The starting design was an antibody Fv modelled against a largely helical face of a YozE SAM-like domain-containing protein from Bacillaceae. All structures and outcomes described here were computed rather than measured, and may not reflect real binding.

Target sequence: MTFKQWILQYINEDSPIGDLARDNKVDPKFPDSNSYEELYSYLFSQNASHLCLQSFEKAWQLYKSTATNA

Starting design: VH: EVQLLESGGGVVQPGGSLRLSCAASGFTLKIYIMNWVRQAPGRGLEWVSAIFSNLDNTYYADSVKGRFTISRDNSKNTLYLQMNSLRAEDTAVYYCAKADLVKNGDFPHFVTPYWGQGTLVTVSS VL: DIVMTQSPLSLPVTPGEPASISCRSSQSLQHFEDNDALDWYLQKPGQSPQLLIYLGSNRFSGVPDRFSGSGSGTDFTLKISRVEAEDVGVYYCMQMMQPQATFGQGTRLEIK

Predicted structure:
């Protein structure tokens, strides 16, 4: 399961990870990838705010721990 | 291992055009930030252009905007720099450089630790 | 564009003595928390550039501990505690905080 697919479970949360999930859902160009560097590079190339990049980092850590346990 | 090999340099008259190539091996060029950096004889390094993995977003130094175009062919794992309307001040060794992501703790940052050997472009009448 | 200004531009040094190179940016390079998006490169004669220091003060793999970086915000310093003959070359600070990267003018370190 890619990060793009995984984060959609948070689509209804009133939280920074939920915001990222909603942004992900409406962005068809968001990489469907498990590569941290590809995902971070995409956000950087879109001039994502520091808050957005921090939210991504927290979501990635959760994804990594959850995908490992799944 | 990461390897970058520039080619396509040569001598060209002012107003002419030249296309540089950078053959990449040891990694898939498509998903990384790739850069062109140049160095005029006896002068310092000047960042020229970058291309990002997604949407092929491109960025240029002001000195080359409108004249140079960065691109890549992912099927050949090759980066290009199309240089048009060349001027004497474009005379330089042109390096291709691959960005890499480093971290301090959980805080990522892009650096360019991988460089090719460079290819010489001379713009001379 | 973020302008990077180095000083001195030429630095003759006696072997075994310290060297110090300054870099100033036109904008703050503060990255996340206490990290600054300022990197140092060395270009030895006839070679491609090599990364020395990233994020202001972190030595890249294989870089001797006589090299150190310090500073924050807009003012940064690269120090060499004891210059060796192999340290000859041109030192560049660089920012890649934004997609449009920029280099300083370079500091040529030479043995006198």
């Amino acid at each position: 399961m890619t990060f793009k697919q995984w984060i959609l479970q948070y689509i209804n949360e009133d939280s920074p990870i939920g915001d990222l999930a909603r942004d992900n859902k409406v962005d068809p160009k968001f990489p469907d990838s498990n590569s941290y560097e590809e995902l971070y590079s995409y956000l950087f190339s879109q001039n994502a705010s520091h808050l957005c990049l921090q939210s991504f980092e927290k979501a990635w850590q959760l994804y990594k721990s959850t995908a490992t346990n799944a | 291992e990461v390897q970058l090999l520039e080619s396509g340099g040569g001598v060209v008259q002012p107003g002419g055009s030249l296309r540089l190539s950078c053959a990449a091996s040891g990694f898939t060029l498509k998903i990384y930030i790739m850069n062109w950096v140049r160095q005029a004889p006896g002068r310092g390094l000047e960042w020229v252009s970058a291309i990002f993995s997604n949407l092929d977003n491109t960025y240029y130094a002001d000195s080359v905007k409108g004249r140079f175009t960065i691109s890549r062919d992912n099927s050949k794992n090759t980066l290009y720099l199309q240089m048009n309307s060349l001027r004497a001040e474009d005379t330089a060794v042109y390096y291709c450089a691959k960005a890499d992501l480093v971290k301090n703790g959980d805080f990522p940052h892009f650096v360019t630790p991988y460089w090719g050997q460079g290819t010489l472009v001379t713009v001379s009448s | 564009d973020i302008v990077m200004t180095q000083s001195p531009l030429s630095l003759p040094v006696t072997p075994g003595e310290p060297a110090s190179i300054s870099c100033r940016s036109s904008q703050s390079l503060q990255h996340f928390e206490d990290n600054d998006a300022l990197d140092w490169y060395l270009q030895k004669p006839g070679q491609s550039p090599q990364l020395l220091i990233y994020l202001g003060s972190n030595r890249f793999s294989g870089v001797p501990d006589r090299f150190s970086g310090s500073g924050s915000g807009t003012d940064f310093t690269l120090k060499i505690s004891r210059v060796e003959a192999e340290d000859v070359g041109v030192y560049y600070c660089m920012q890649m905080m934004q997609p449009q990267a920029t280099f300083g003018q370079g500091t040529r370190l030479e043995i006198k």

Numbering is sequential along each chain. Binder residues are marked HC (heavy chain) or LC (light chain), and unmarked residues belong to the target. In CDR-H3, HC Leu101 lay against Tyr36, Glu37 and Tyr40, and HC Phe110 covered Glu37, Tyr40, Ser41 and Phe44. HC Phe52 and LC Pro99 also met Phe44, while LC Phe32 rested on His50, Leu53 and Gln54. HC Lys103 formed a salt bridge with Glu57, but HC Asp100 and HC Asp106 sat near the like charges of Glu37 and Glu57, respectively.

The first mutant, LC Met97Leu, was predicted to stick to the target about as tightly as before. Both hydrophobic side chains only grazed Phe44 from CDR-L3, so the starting sequence remained the working design.

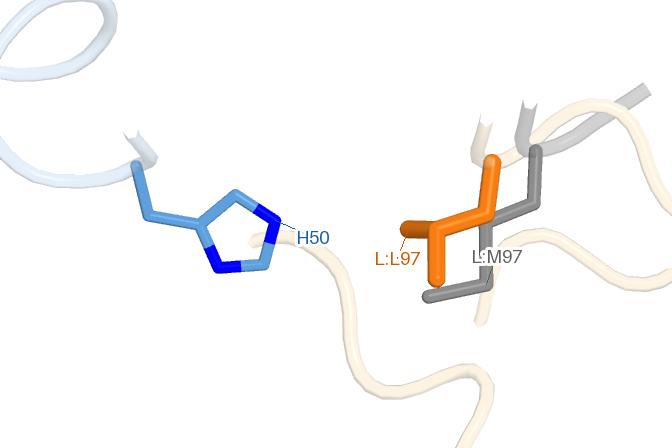
LC Met97Leu near His50, with the old side chain in gray, the new one in orange and the target in blue. These views use one predicted model apiece and draw its polar contacts as dashes; the description keeps to bonds found in a majority of the models.

The HC Leu101Asp mutant engaged the target far less strongly in the model than the working design did. It could not be placed reliably, so its contacts are unknown. Aspartate probably gave up leucine's nonpolar packing on Tyr36 and Tyr40 while bringing a negative charge toward Glu37.

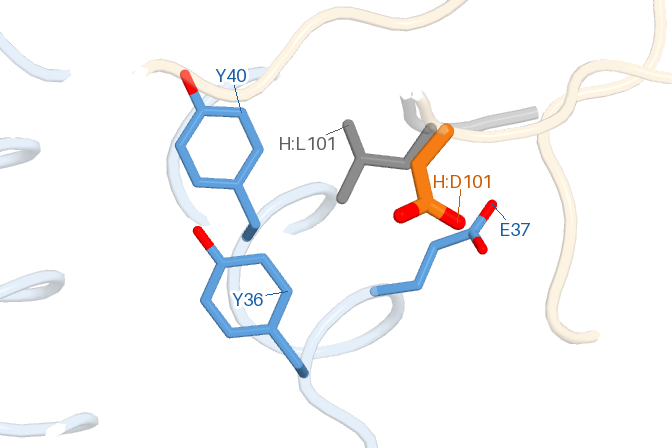
HC Leu101Asp, laid onto the earlier design's pose, with Tyr36, Glu37 and Tyr40.

Introducing HC Phe107Val + LC Asp36Ser + LC Gln98Arg raised the predicted affinity, and this mutant became the working design. Where glutamine had brushed Phe44, LC Arg98 hydrogen-bonded to the Asn47 side chain and the backbone of Asn47 and Ala48, in a target loop. The other two positions made no steady contact before or after, and HC Asp100 no longer sat near Glu37. The gain could not be assigned to any one substitution.

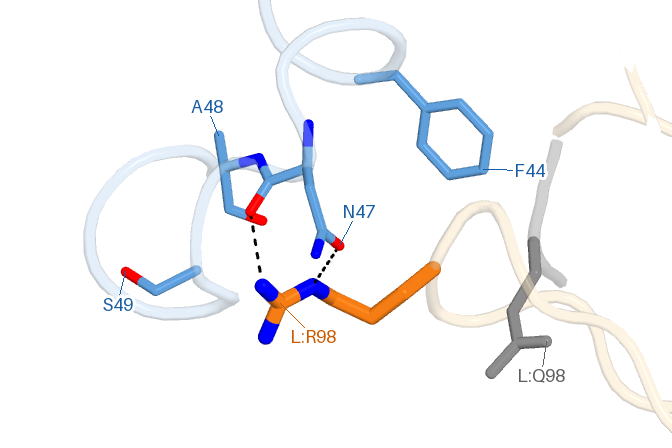
LC Gln98Arg with Phe44, Asn47, Ala48 and Ser49.

On the next prediction, HC Ile33Phe + HC Lys103Arg + LC Gln30Tyr made binding stronger, and all three were carried forward. In CDR-H1, the larger HC Phe33 reached Phe44, where isoleucine had made no steady contact. HC Arg103 kept the salt bridge that lysine had by then formed with Glu37, and shifted its packing to Tyr36. LC Tyr30 lost a backbone hydrogen bond to His50. Added packing on the target's aromatic rings plausibly outweighed that loss.

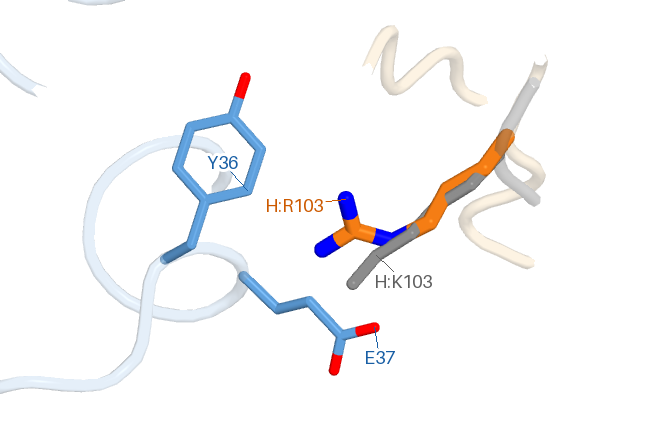
HC Lys103Arg with Tyr36 and Glu37.

With HC Phe52Asn + HC Tyr59Leu + LC Phe32Trp present, the modelled hold stayed about the same, and the set was not kept. In a shifted pose, HC Asn52 of CDR-H2 traded packing on Ser41 and Phe44 for hydrogen bonds to Ser45 and the Ser41 backbone. HC Leu59 lost tyrosine's bond to the Ser45 backbone, and LC Trp32 kept Leu53 and Gln54 but left Tyr40 and Glu57. Gains and losses may have cancelled.

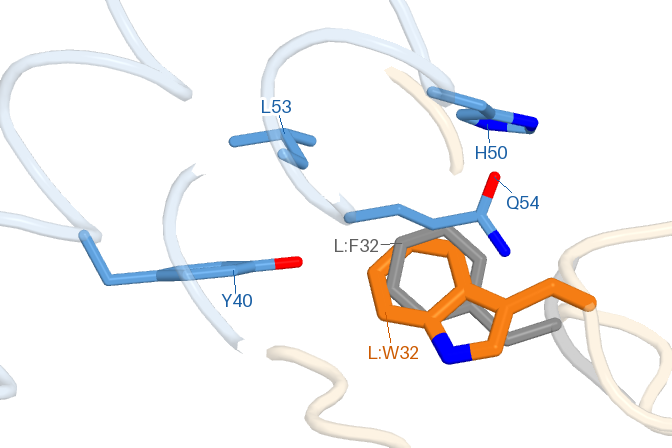
LC Phe32Trp with Tyr40, His50, Leu53 and Gln54, the old binder laid onto the new pose.

Put simply, HC Phe110Thr + LC Phe32Ile + LC Arg98Asn was expected to make the binder stick less tightly. The pose shifted, and the small HC Thr110 retained Phe44 but lost Tyr40 and Ser41. LC Ile32 also left Tyr40, and LC Asn98 lacked arginine's bond to the Ala48 backbone. Poorer coverage of Tyr40 was one possible cause.

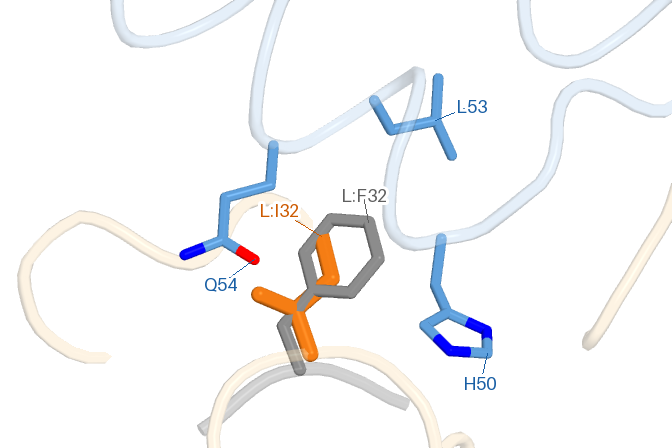
LC Phe32Ile with His50, Leu53 and Gln54, the old binder laid onto the new pose.

The LC Tyr30Val + LC Met97Leu + LC Arg98Gln mutant was computed to engage the target about as strongly as the working design, which stayed in place. LC Val30 remained peripheral, and LC Leu97 gave up packing on His50. LC Gln98 bonded to the backbone of Asn47 instead of Ala48, suggesting that this loop did not require a positive charge.

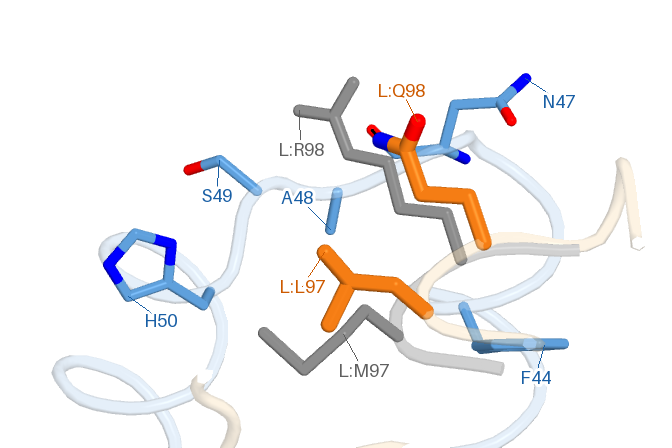
LC Arg98Gln and LC Met97Leu with Phe44 and the stretch from Asn47 to His50.

Introducing LC Gln100His lowered the predicted affinity. Glutamine had only skimmed Asn47, histidine made no steady contact, and nearby LC Met96 lost its packing on Phe44. The ring may have disturbed CDR-L3, but these small changes explained the result poorly.

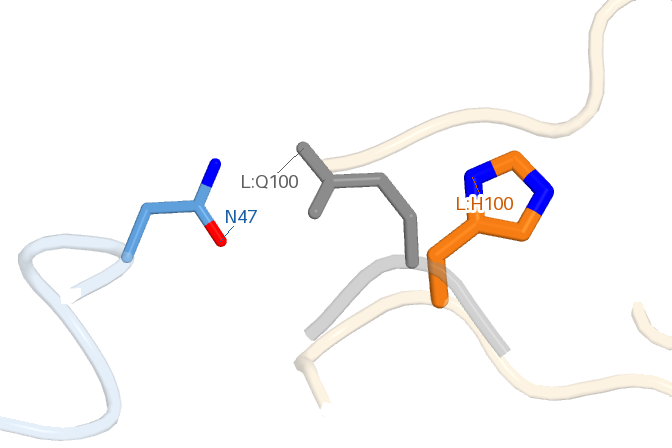
LC Gln100His with Asn47.

By prediction, LC Arg98Thr left binding little different, and arginine was retained. The shorter threonine lost both the packing on Asn47 and the bond to the Ala48 backbone. This single substitution implied that arginine's loop contacts contributed little in this background.

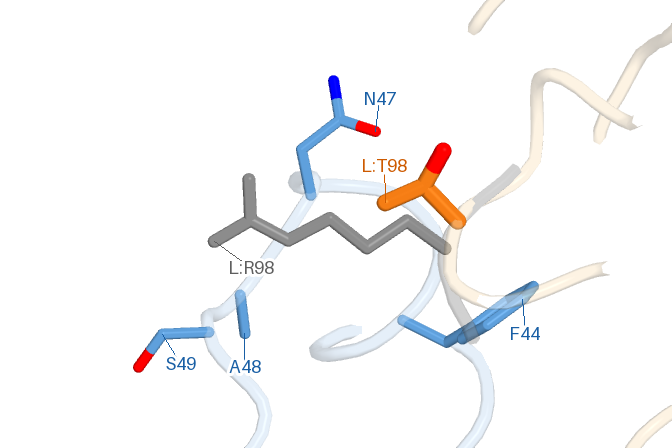
LC Arg98Thr with Phe44, Asn47, Ala48 and Ser49.

Once HC Tyr59His + HC Leu101Ala + LC Met97His was present, the computed hold loosened greatly. HC His59 lost the hydrogen bond to the Ser45 backbone, and LC His97 lost packing on His50. HC Ala101 made a backbone hydrogen bond to Glu37 but no longer packed there or on Tyr40. As with aspartate, removing leucine's bulk probably hurt, although the other substitutions may have shared the cost.

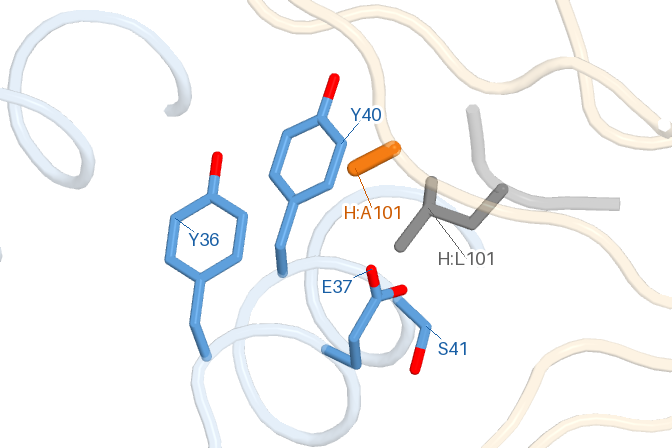
HC Leu101Ala with Tyr36, Glu37, Tyr40 and Ser41.

HC Asp106Gly + HC Pro108Gly made the binder stick more tightly in the model, giving a new working design. Proline had rested on Tyr36 and Tyr40, whereas HC Gly108 hydrogen-bonded through its backbone to both, and to Glu57. HC Gly106 gave up a salt bridge with Lys64. Glycine has the amide hydrogen that proline lacks and permits unusual backbone angles, so the pair may have let CDR-H3 settle closer to the target.

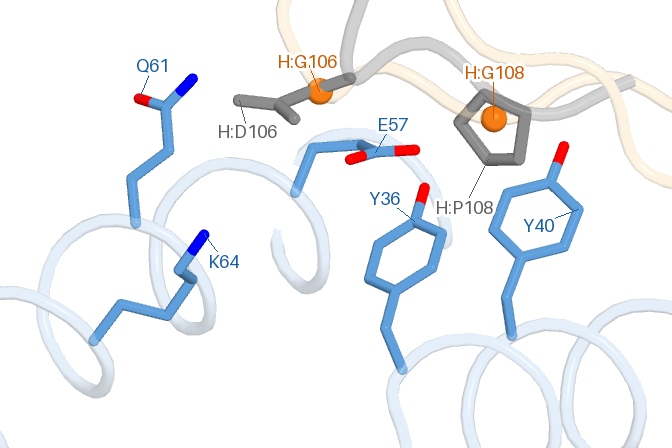
HC Pro108Gly and HC Asp106Gly with Tyr36, Tyr40, Glu57, Gln61 and Lys64.

The HC Arg103Val + HC Gly106Pro + LC Pro99Glu mutant was predicted to engage the target far less strongly than the working design did. No dependable pose emerged. Arginine had lain against Tyr36 and LC Pro99 against Phe44, so a shortened side chain, a charge beside an aromatic ring or a stiffened CDR-H3 could each have been responsible.

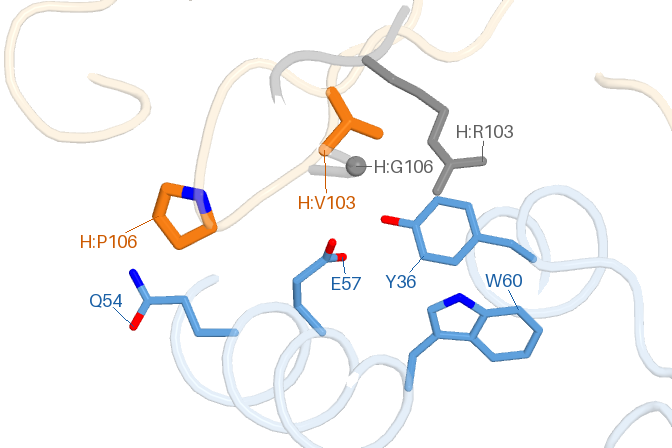
HC Arg103Val and HC Gly106Pro with Tyr36, Gln54, Glu57 and Trp60.

Introducing HC Asn57Trp + LC Arg98Ser sharply lowered the modelled affinity. In CDR-H2, asparagine had packed on Ser45 and bonded to its backbone, but the bulky tryptophan lay on Gln46 instead. LC position 98 made only glancing contacts before and after, and had tolerated threonine, so tryptophan was the likelier cause, though it was not tested alone.

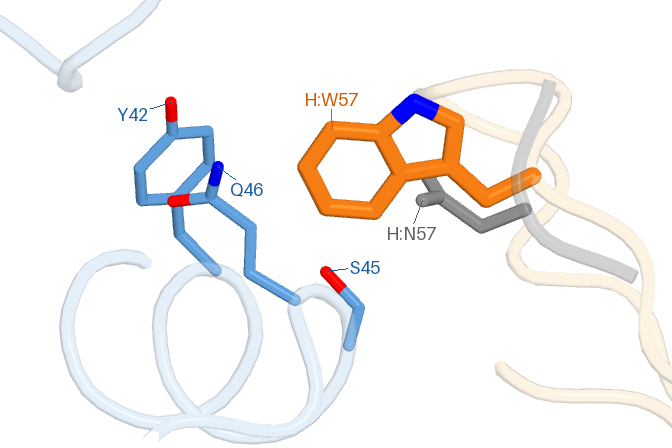
HC Asn57Trp with Tyr42, Ser45 and Gln46.

According to the prediction, HC Leu101Val + HC Arg103Met + LC Glu33Asp made binding much weaker. HC Val101 kept Glu37 but fell short of Tyr36 and Tyr40. HC Met103 still met Tyr36 but carried no charge to complement the nearby glutamates, and LC Asp33 lost a hydrogen bond to Gln61. Both reach and charge may have mattered.

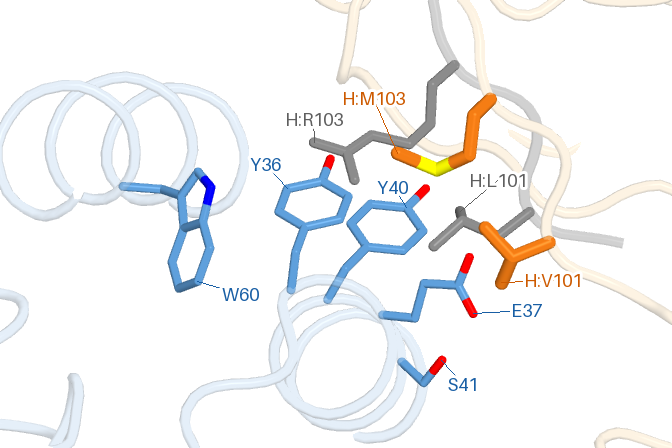
HC Leu101Val and HC Arg103Met with Tyr36, Glu37, Tyr40, Ser41 and Trp60.

With HC Phe110Arg present, the expected hold loosened drastically, and the model found no reliable placement. Phenylalanine had spanned Tyr40, Ser41 and Phe44. A flexible, charged side chain is costly to bury and was presumably a poor match for this aromatic patch.

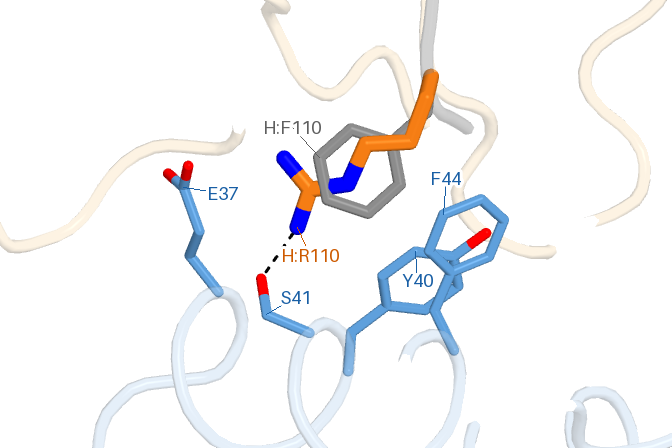
HC Phe110Arg with Glu37, Tyr40, Ser41 and Phe44.

HC Val102Ile was predicted to make the binder stick more tightly, and it joined the working design. Neither residue made steady contact with the target, so the contacts did not explain the gain. The extra carbon may have supported the conformation of CDR-H3.

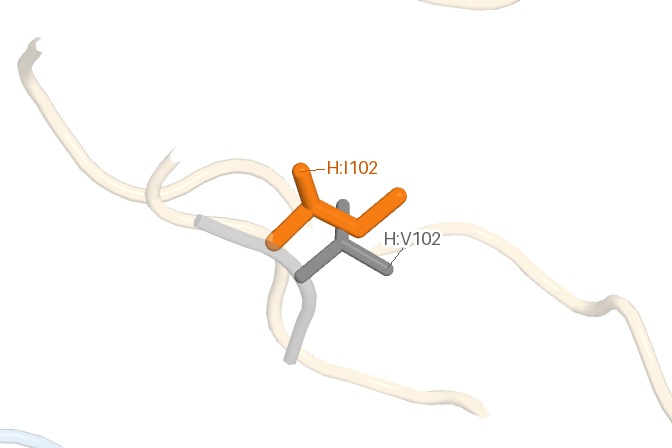
HC Val102Ile, with no target residue close enough to be drawn.

The LC Phe32Ile + LC Met97Leu mutant engaged the target about as strongly in the model as the working design did, and was not adopted. LC Ile32 added Leu53 and Glu57 to phenylalanine's contact with Gln54, but HC Val107 lost those same residues, so one side chain apparently replaced another. LC Leu97 stayed at the margin of Phe44.

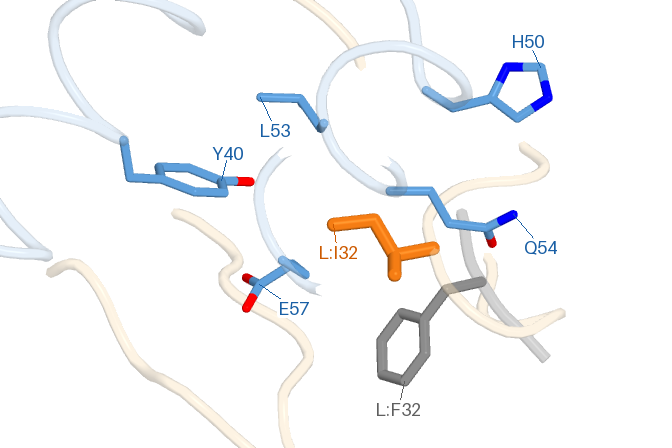
LC Phe32Ile with Tyr40, His50, Leu53, Gln54 and Glu57.

The best design overall therefore carried HC Ile33Phe + HC Val102Ile + HC Lys103Arg + HC Asp106Gly + HC Phe107Val + HC Pro108Gly + LC Gln30Tyr + LC Asp36Ser + LC Gln98Arg. It was predicted to bind far better than the starting design, through a confidently modelled interface.

Final design: VH: EVQLLESGGGVVQPGGSLRLSCAASGFTLKIYFMNWVRQAPGRGLEWVSAIFSNLDNTYYADSVKGRFTISRDNSKNTLYLQMNSLRAEDTAVYYCAKADLIRNGGVGHFVTPYWGQGTLVTVSS VL: DIVMTQSPLSLPVTPGEPASISCRSSQSLYHFEDNSALDWYLQKPGQSPQLLIYLGSNRFSGVPDRFSGSGSGTDFTLKISRVEAEDVGVYYCMQMMRPQATFGQGTRLEIK

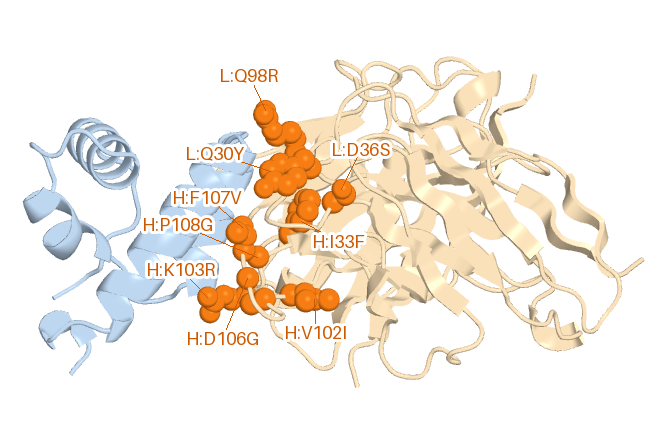
The whole final complex, with the target in pale blue, the binder in pale orange and side chains that differ from the start as orange spheres.

Above all, the predictions favored nonpolar coverage of Tyr36, Tyr40 and Phe44. HC Leu101 and HC Phe110 carried this core, with HC Phe33, HC Phe52 and LC Pro99 gathered around Phe44. The preferred CDR-H3 had glycines at HC 106 and 108, the latter bonding to both target tyrosines, together with isoleucine at HC 102 and a positive residue at HC 103 near the target's glutamates. Designs that kept the hydrogen-bonding HC Asn57 and HC Tyr59 beside Ser45 generally fared better, whereas LC positions 30, 32, 97 and 98 accepted some variation. The predictions disfavored charge at HC 101 or 110 and histidine at LC 100. They also disfavored combinations that shrank those two core side chains, put tryptophan at HC 57, or included proline at HC 106 and glutamate at LC 99.